# Reading an antibody interface with toxin RelE2, mutant by mutant

The starting design is an antibody Fv, a pair of heavy and light variable domains, modelled against toxin RelE2 from Pseudomonadota. All the structures and binding outcomes described here come from computation, and none has been measured.

Target sequence: MRLGLEWKPMSLVDREKIMDYIARGNPQAAALLDDAFEKAAERACERPDMYKVGRINGTREVVVRPNYVLIYQVNGTTLEVLRILHAAQQWSLTE

Starting design: VH: QVQLVQSGAEVKKPGASVKVSCKAFGYTDTQHFIHWVRQAPGQGLEWVGWIDPDDGNTNYAQKFQGRVTMTRDTSISTAYMELSRLRSDDTAVYYCARIDWITDGFQIWGQGTMVTVSS VL: DIQMTQSPSSVSASVGDRVTIACRASESIMKYLNWYQQRPGKAPQLLIYAADHLGSGVPSRFSGSGSGTDFTLTINSLQPEDFATYYCQQTFVDGPTFGGGTKLEIK

Structure prediction before any mutation:
Amino acid sequence: MRLGLEWKPMSLVDREKIMDYIARGNPQAAALLDDAFEKAAERACERPDMYKVGRINGTREVVVRPNYVLIYQVNGTTLEVLRILHAAQQWSLTE
Amino acid sequence: QVQLVQSGAEVKKPGASVKVSCKAFGYTDTQHFIHWVRQAPGQGLEWVGWIDPDDGNTNYAQKFQGRVTMTRDTSISTAYMELSRLRSDDTAVYYCARIDWITDGFQIWGQGTMVTVSS
Amino acid sequence: DIQMTQSPSSVSASVGDRVTIACRASESIMKYLNWYQQRPGKAPQLLIYAADHLGSGVPSRFSGSGSGTDFTLTINSLQPEDFATYYCQQTFVDGPTFGGGTKLEIK
Repeated sequence: MRLGLEWKPMSLVDREKIMDYIARGNPQAAALLDDAFEKAAERACERPDMYKVGRINGTREVVVRPNYVLIYQVNGTTLEVLRILHAAQQWSLTE
Repeated sequence: QVQLVQSGAEVKKPGASVKVSCKAFGYTDTQHFIHWVRQAPGQGLEWVGWIDPDDGNTNYAQKFQGRVTMTRDTSISTAYMELSRLRSDDTAVYYCARIDWITDGFQIWGQGTMVTVSS
Repeated sequence: DIQMTQSPSSVSASVGDRVTIACRASESIMKYLNWYQQRPGKAPQLLIYAADHLGSGVPSRFSGSGSGTDFTLTINSLQPEDFATYYCQQTFVDGPTFGGGTKLEIK
């Protein structure tokens, strides 16, 4: 059964930042990447156990090219996208 | 729930060094960067730097580069901040804190350690 | 470095009043802005994140607004426990920068 999809506040701010930064140089590339984020989240809703267990307990990670990590958790019947971070970006948690 | 407990207050003379500890207690299924933030009396908050307790990597604010050293001892879940060549304007409360990666906010703080530098 | 400027530096107000505190970033930080409350003798506590979202357990009389460079924290119907200093903080780039603080005194 497919899960519902919810984008939590910081994930939407992350999407906006990534799109704004890329769109200045290449608007088409920004649109393609944003679409890839949405599609990755939708695939995770269909197969929530398929992706790598995340650095943070209770989360999982989807790599989205060119090197973004979409971080999510499952809460009941909802898949919650928590953050989208660059793979080389430091974030304050490790596995 | 995680708690950060810091070492007690210190009184130092100019030119000395101080080493403040920050011990983590509670549920810790992943390791988080430990940040250090100081606050001089009656003043605002100033970021000093962070340490990644997993690999020991650090990042220091430029103002403290060359005077601060952050270390950790993973066997006792403790991070340390050492500040050398102390000056009177280093008098402050020094906090350790963890960022909650969901909000990018400092959600968990130690109780603070008062460091007084006086002749 | 992104500098954060708060105004006013202090404000005196009565219980029940509406108080507004401003924060300005030296360059656009989009919505990567947090607000903290610090009571005397205590560590700061997260109040608002992503410019306008309440932290866990934060009363609804607190609200945040803004995007880009200009941000506002509003306290509607001030309560005695709101006596504290308030700080904004950018989270847009590493090496987070705090505003200078606004001390709220209740009369």

Binder residues carry the prefix H: or L: for the heavy or light chain, and residues without a prefix belong to the target. Numbering is sequential along each chain.

The light chain sits against a helical stretch of the target. In CDR-L1, L:Tyr32 lies against Met10, Val13 and Lys17, and hydrogen bonds to Asp14 and the backbone of Val13 and Asp14. Around it, L:Met30, L:Lys31, L:Tyr49, L:His53 and L:Phe92 meet the surface between Pro9 and Asp20.

The heavy chain faces strands and loops. In CDR-H3, H:Trp101 touches Ile56, Thr59, Ile71, Leu82, Arg83 and Leu93, while H:Asp104 forms a salt bridge with Arg83. CDR-H1 runs along the target's tail, from Ser92 to Thr94.

Each mutant is compared with the parent sequence, meaning the best design up to that point.

## 1. H:Ile99Asn, H:Ile102Val, L:Lys31Ile and L:His53Phe

If heavy-chain isoleucine 99 were changed to asparagine and isoleucine 102 to valine, along with light-chain lysine 31 to isoleucine and histidine 53 to phenylalanine, predicted binding would be severely compromised.

In the parent, H:Ile99 only grazes Ser92, and H:Ile102 brushes Met10 and Arg83. L:Lys31 rests on Val13 and L:His53 on Pro9. The mutant cannot be placed reliably on the target, so there are no new contacts to compare and no single mutation to blame. The whole set is dropped.

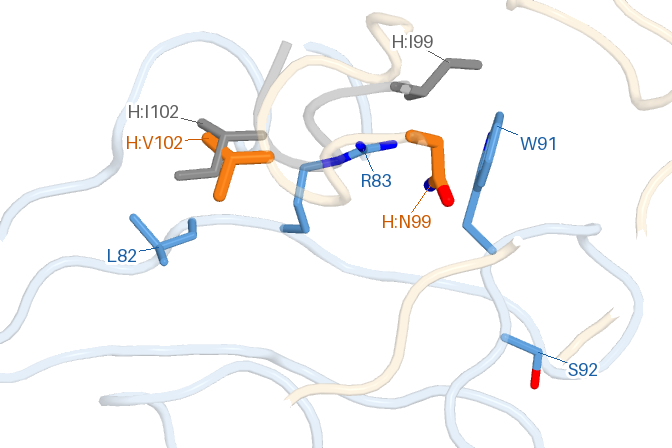
H:Ile102Val and H:Ile99Asn near Leu82, Arg83, Trp91 and Ser92, with old side chains in gray, new ones in orange and target residues in blue. The close-ups each come from a single predicted structure, whose polar contacts are dashed; some don't hold up in repeat predictions, and the text doesn't count them.

## 2. H:His32Trp

Against the parent sequence, the heavy-chain histidine 32 to tryptophan mutant roughly ties on predicted affinity.

This CDR-H1 position trades its contact with Leu93 for one with Ile56. The larger ring may simply exchange one hydrophobic partner for another, with little net gain. Histidine stays.

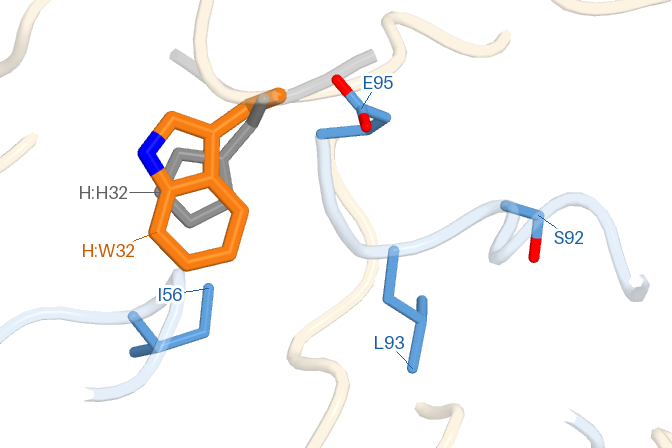
H:His32Trp with target residues Ile56, Ser92, Leu93 and Glu95.

## 3. L:Phe92Leu

Changing light-chain phenylalanine 92 to leucine has essentially no expected effect on affinity.

In CDR-L3, the phenylalanine leans on Lys17 and hydrogen bonds to it through its own backbone. Leucine keeps the packing without that bond, and L:Tyr32 loses its bond to the Asp14 backbone. An aliphatic side chain apparently covers the lysine's hydrocarbon stem well enough, but the mutation is not kept.

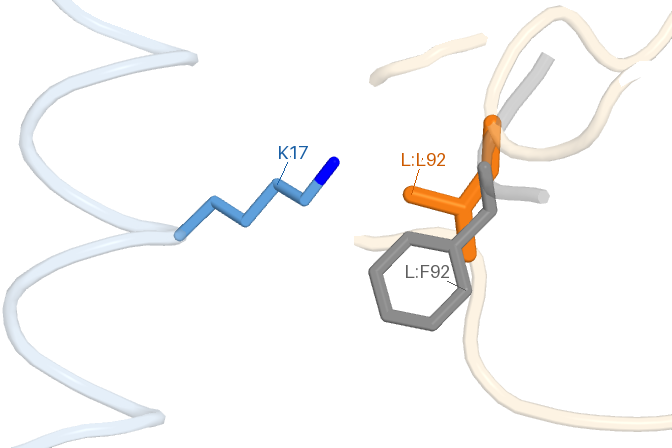
L:Phe92Leu beside target Lys17.

## 4. L:Phe92Tyr

Introducing phenylalanine 92 to tyrosine into the light chain increases predicted affinity for the target.

Tyrosine keeps both the packing and the backbone hydrogen bond with Lys17, and its added hydroxyl has no evident partner. The binder as a whole shifts: H:Asp104 now touches Met10, while H:Trp101 loses its packing against Ile71 and Arg83. The gain may come from this new seating, since the local contacts do not explain it. L:Tyr92 joins the parent sequence.

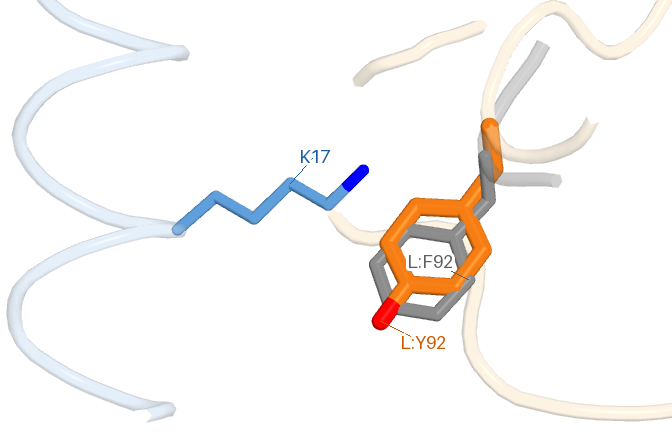
L:Phe92Tyr beside target Lys17.

## 5. H:Trp101Ile

Here the mutation is heavy-chain tryptophan 101 to isoleucine, and modelled binding improves greatly.

In the shifted parent, this CDR-H3 tryptophan rests on Ile56 and makes a backbone hydrogen bond to Arg83. Isoleucine keeps that bond and settles against the strand residues Ile71 and Arg83. Elsewhere, H:His32 picks up Ile56, H:Asp104 packs against Arg83, and H:Asp52 gains a salt bridge with Arg55.

A plausible reading is that a compact, branched hydrophobe fits the strand surface better than a broad indole, letting the neighboring loops close in. H:Ile101 is carried forward.

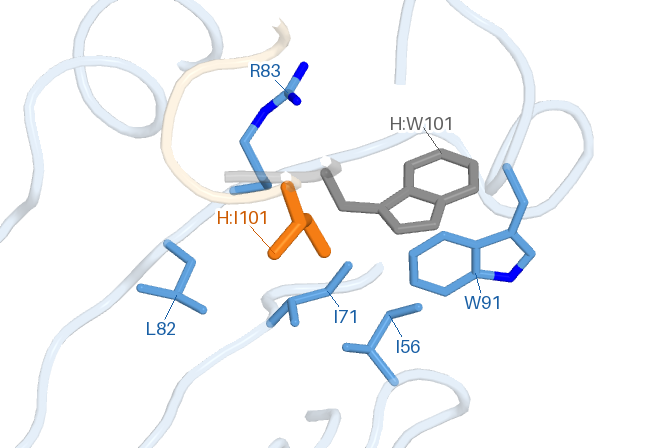
H:Trp101Ile among target residues Ile56, Ile71, Leu82, Arg83 and Trp91.

## 6. L:Met30Leu

Against the target, the light-chain methionine 30 to leucine mutant is predicted to perform on par with the parent sequence.

Both side chains lie against Glu16 and Lys17 on the helix, whose carbon stems seem to accept either medium-sized hydrophobe. A new hydrogen bond from L:Asp94 to Thr94 brings no clear advantage, and the parent is unchanged.

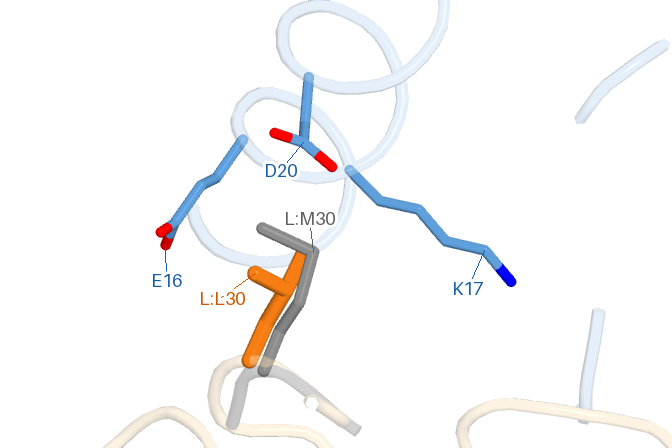
L:Met30Leu with target residues Glu16, Lys17 and Asp20.

## 7. H:Phe33Gly

If heavy-chain phenylalanine 33 were changed to glycine, binding would be expected to weaken.

The parent's CDR-H1 ring contacts Arg55, Trp91 and Ser92. Glycine has no side chain and makes no lasting contact. H:Gln31 also loses its backbone hydrogen bond to Arg55, although H:His32 gains Leu93. Removing the ring probably leaves a gap and loosens the loop, so phenylalanine stays.

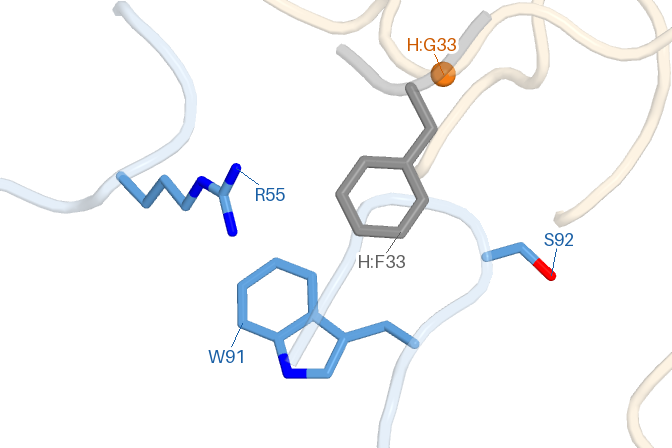
H:Phe33Gly with target residues Arg55, Trp91 and Ser92.

## 8. H:Gln31Glu

Compared with the parent sequence, the heavy-chain glutamine 31 to glutamate mutant comes out about even on computed affinity.

Both residues touch Arg55 and bond to it through their backbone. Glutamate also reaches Ile56 and Asn57, hydrogen bonding to the latter's backbone. The cost of taking water away from a charged group may offset these additions. The mutation is not kept.

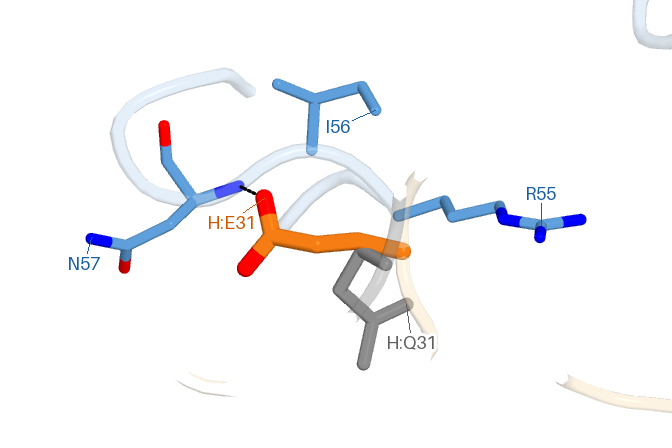
H:Gln31Glu beside target residues Arg55, Ile56 and Asn57.

## 9. H:Ile99Tyr, L:Met30Ile, L:Gly95Ala and L:Pro96Arg

This mutant combines heavy-chain isoleucine 99 to tyrosine with light-chain methionine 30 to isoleucine, glycine 95 to alanine and proline 96 to arginine. The predicted effect on affinity is beneficial.

Where H:Ile99 only skims Ser92 and Leu93, the longer tyrosine reaches from CDR-H3 to hydrogen bond with Arg83. L:Ile30 keeps methionine's contacts with Glu16 and Lys17. In CDR-L3, L:Ala95 has no stable target contact, like the glycine before it, and L:Arg96 just reaches Ser92 where proline had no regular partner. Elsewhere, H:Gln31 gains a bond to the Arg55 backbone, and H:Ile101 leaves Ile71.

The new bond to Arg83 is a tempting explanation, but no mutant isolates it. All four mutations enter the parent sequence together.

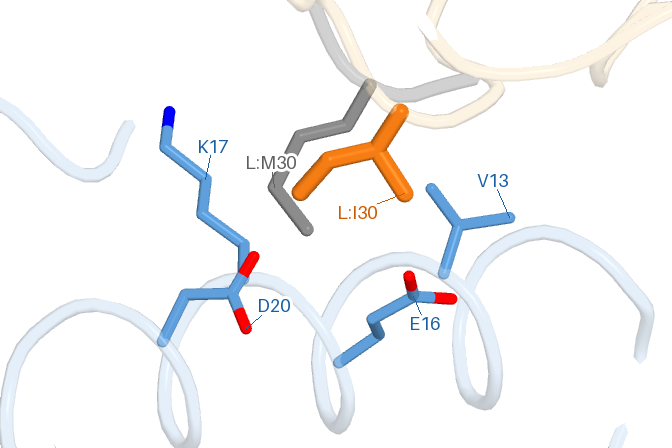
L:Met30Ile with target residues Val13, Glu16, Lys17 and Asp20.

## 10. H:Phe33His

Introducing phenylalanine 33 to histidine into the heavy chain leaves predicted affinity about the same.

Phenylalanine now lies against Arg55, Gln90 and Trp91, whereas histidine makes only glancing contact with Arg55 and Gln90. Meanwhile, H:Asn57 gains a hydrogen bond to Gln90, and H:Tyr99 meets Trp91. Unlike glycine, a smaller ring may preserve enough shape for the neighbors to compensate, though the two mutants have different parents. Phenylalanine is retained.

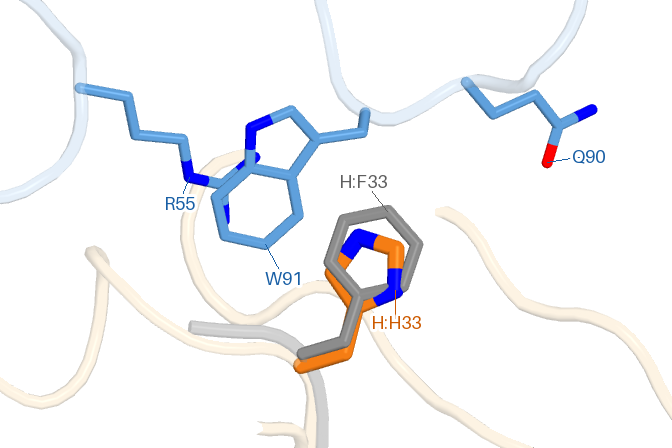
H:Phe33His with target residues Arg55, Gln90 and Trp91.

## 11. H:Asp104Asn

The mutation in question is heavy-chain aspartate 104 to asparagine, and modelled binding holds roughly steady.

The similarly shaped amide still fits against Met10 and Arg83, with a hydrogen bond to Arg83 replacing the salt bridge. Contacts also appear along the tail: H:Trp50 with Ser92, L:Arg96 with Leu93, and L:Asp94 with Thr94. The charge at this CDR-H3 position may be dispensable, or these additions may mask its loss. Aspartate stays.

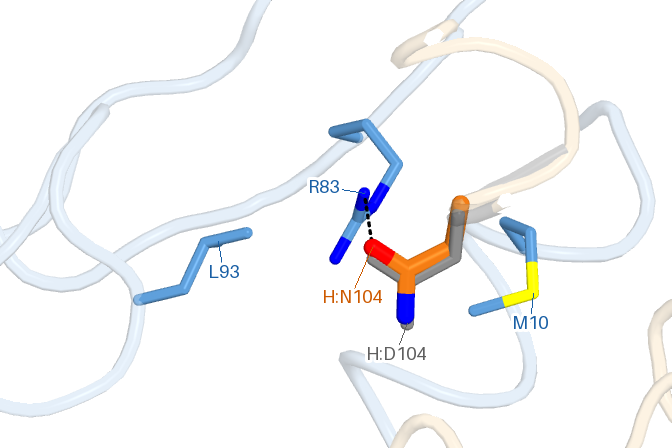
H:Asp104Asn with target residues Met10, Arg83 and Leu93.

## 12. H:Asp54Glu

Against the target, the heavy-chain aspartate 54 to glutamate mutant is expected to perform much like the parent sequence.

The CDR-H2 aspartate hardly reaches Arg55, while glutamate, a carbon longer, forms a salt bridge with it. H:Trp50 also gains Ser92, and L:Arg96 gains Leu93. Arg55 already pairs with H:Asp52, so another acid may have little to add. The mutation is left out.

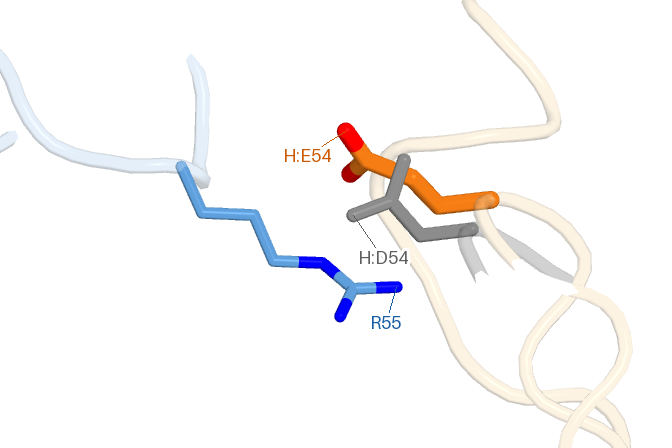
H:Asp54Glu beside target Arg55.

## 13. H:Asn57Glu

If heavy-chain asparagine 57 were changed to glutamate, predicted binding would be largely untouched.

H:Asn57, in CDR-H2, has only a faint contact with Gln90, and glutamate finds no consistent partner. A charge at the rim of the interface probably just stays in water. The parent is unchanged.

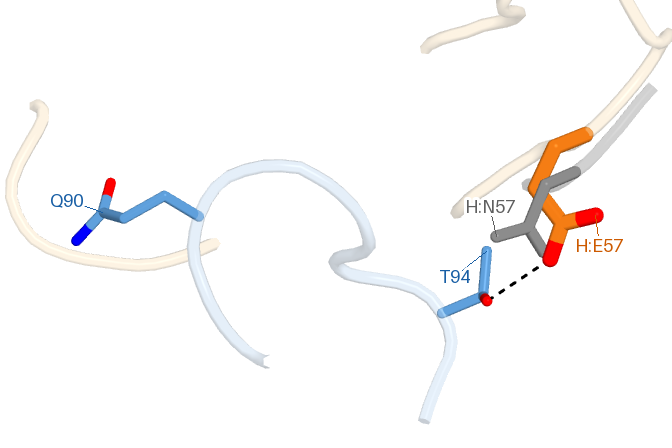
H:Asn57Glu with target residues Gln90 and Thr94.

## 14. H:Gln31Ser, H:Asp55Asn, L:His53Tyr and L:Tyr92Phe

This mutant takes heavy-chain glutamine 31 to serine and aspartate 55 to asparagine, and light-chain histidine 53 to tyrosine and tyrosine 92 to phenylalanine. Against the parent sequence, it roughly ties on predicted affinity.

H:Ser31 keeps its own backbone bond to Arg55 and touches Ile56, but lacks glutamine's bonds to the target's Asn57 and Arg55 backbone. Neither H:Asp55 nor H:Asn55 engages the target steadily. L:Tyr53 covers Pro9 as histidine does, and L:Phe92 stays against Lys17 without the backbone hydrogen bond.

Undoing the mutation from mutant 4 thus carries no visible cost here. The other changes may compensate, or tyrosine's advantage may depend on its surroundings. None of the set is kept.

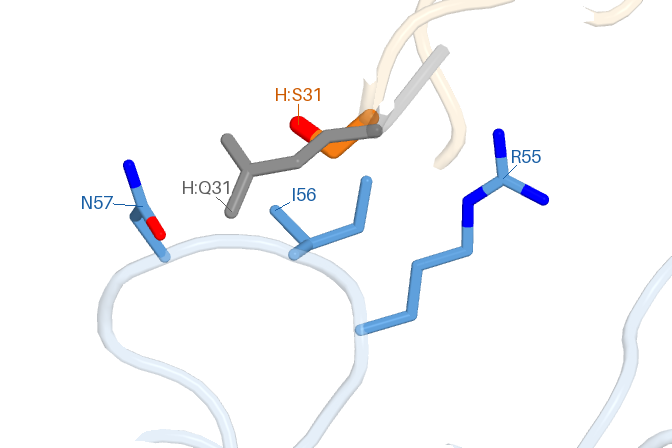
H:Gln31Ser beside target residues Arg55, Ile56 and Asn57.

## 15. H:Asn57Leu

For heavy-chain asparagine 57 to leucine, no appreciable effect on affinity is expected.

Leucine gives up the slight touch on Gln90 and holds nothing in its place. With an acid and a hydrophobe faring alike, this position seems to contribute little. Asparagine stays.

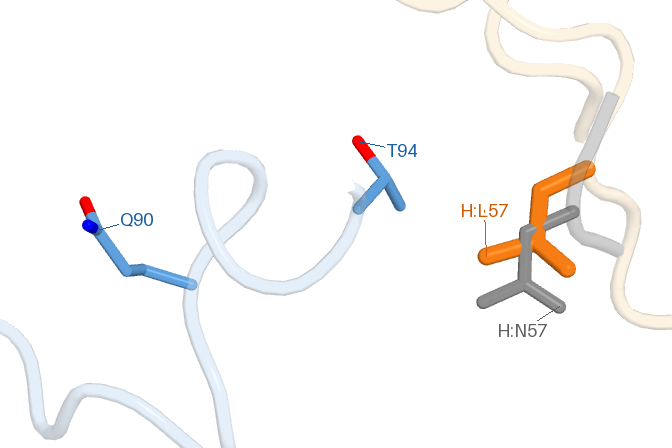
H:Asn57Leu with target residues Gln90 and Thr94.

## The resulting design

The best design overall is mutant 9. It differs from the start by H:Ile99Tyr, H:Trp101Ile, L:Met30Ile, L:Phe92Tyr, L:Gly95Ala and L:Pro96Arg. It is predicted to bind far better than the starting design, and its interface is modelled with confidence.

Final sequence: VH: QVQLVQSGAEVKKPGASVKVSCKAFGYTDTQHFIHWVRQAPGQGLEWVGWIDPDDGNTNYAQKFQGRVTMTRDTSISTAYMELSRLRSDDTAVYYCARYDIITDGFQIWGQGTMVTVSS VL: DIQMTQSPSSVSASVGDRVTIACRASESIIKYLNWYQQRPGKAPQLLIYAADHLGSGVPSRFSGSGSGTDFTLTINSLQPEDFATYYCQQTYVDARTFGGGTKLEIK

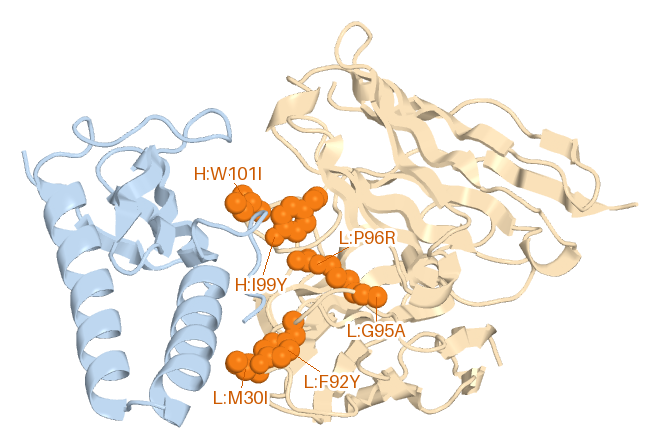
The whole final complex, with the target in pale blue, the binder in pale orange and side chains that differ from the start as orange spheres.

## What RelE2 wants from a binder

At the target's strands, the predictions favor a CDR-H3 gathered around Arg83. The clearest preference is for compact, hydrophobic H:Ile101 over tryptophan. Beside it, H:Ile102 covers Leu82, and H:Asp104 engages Arg83, with asparagine serving about as well. H:Tyr99 adds a hydrogen bond, though its benefit is seen only as part of a group.

At the loops, they favor a ring at heavy-chain position 33, either phenylalanine or histidine, near Arg55 and Gln90. Arg55 is also held by the acid of H:Asp52 and the backbones of H:Thr30 and H:Gln31.

On the helix, the favored design uses a medium-sized hydrophobe at light-chain position 30 and rings against Pro9. L:Tyr92 is preferred against Lys17, perhaps depending on context. L:Tyr32 supplies both packing and hydrogen bonds, although no mutant tests it.

The predictions argue against glycine in place of H:Phe33 and against the combined mutations of mutant 1. They also give little reward for extra acidic contacts around Arg55 or for changes at peripheral H:Asn57. On this surface, they appear to favor a well-fitting side chain over one that merely adds contacts.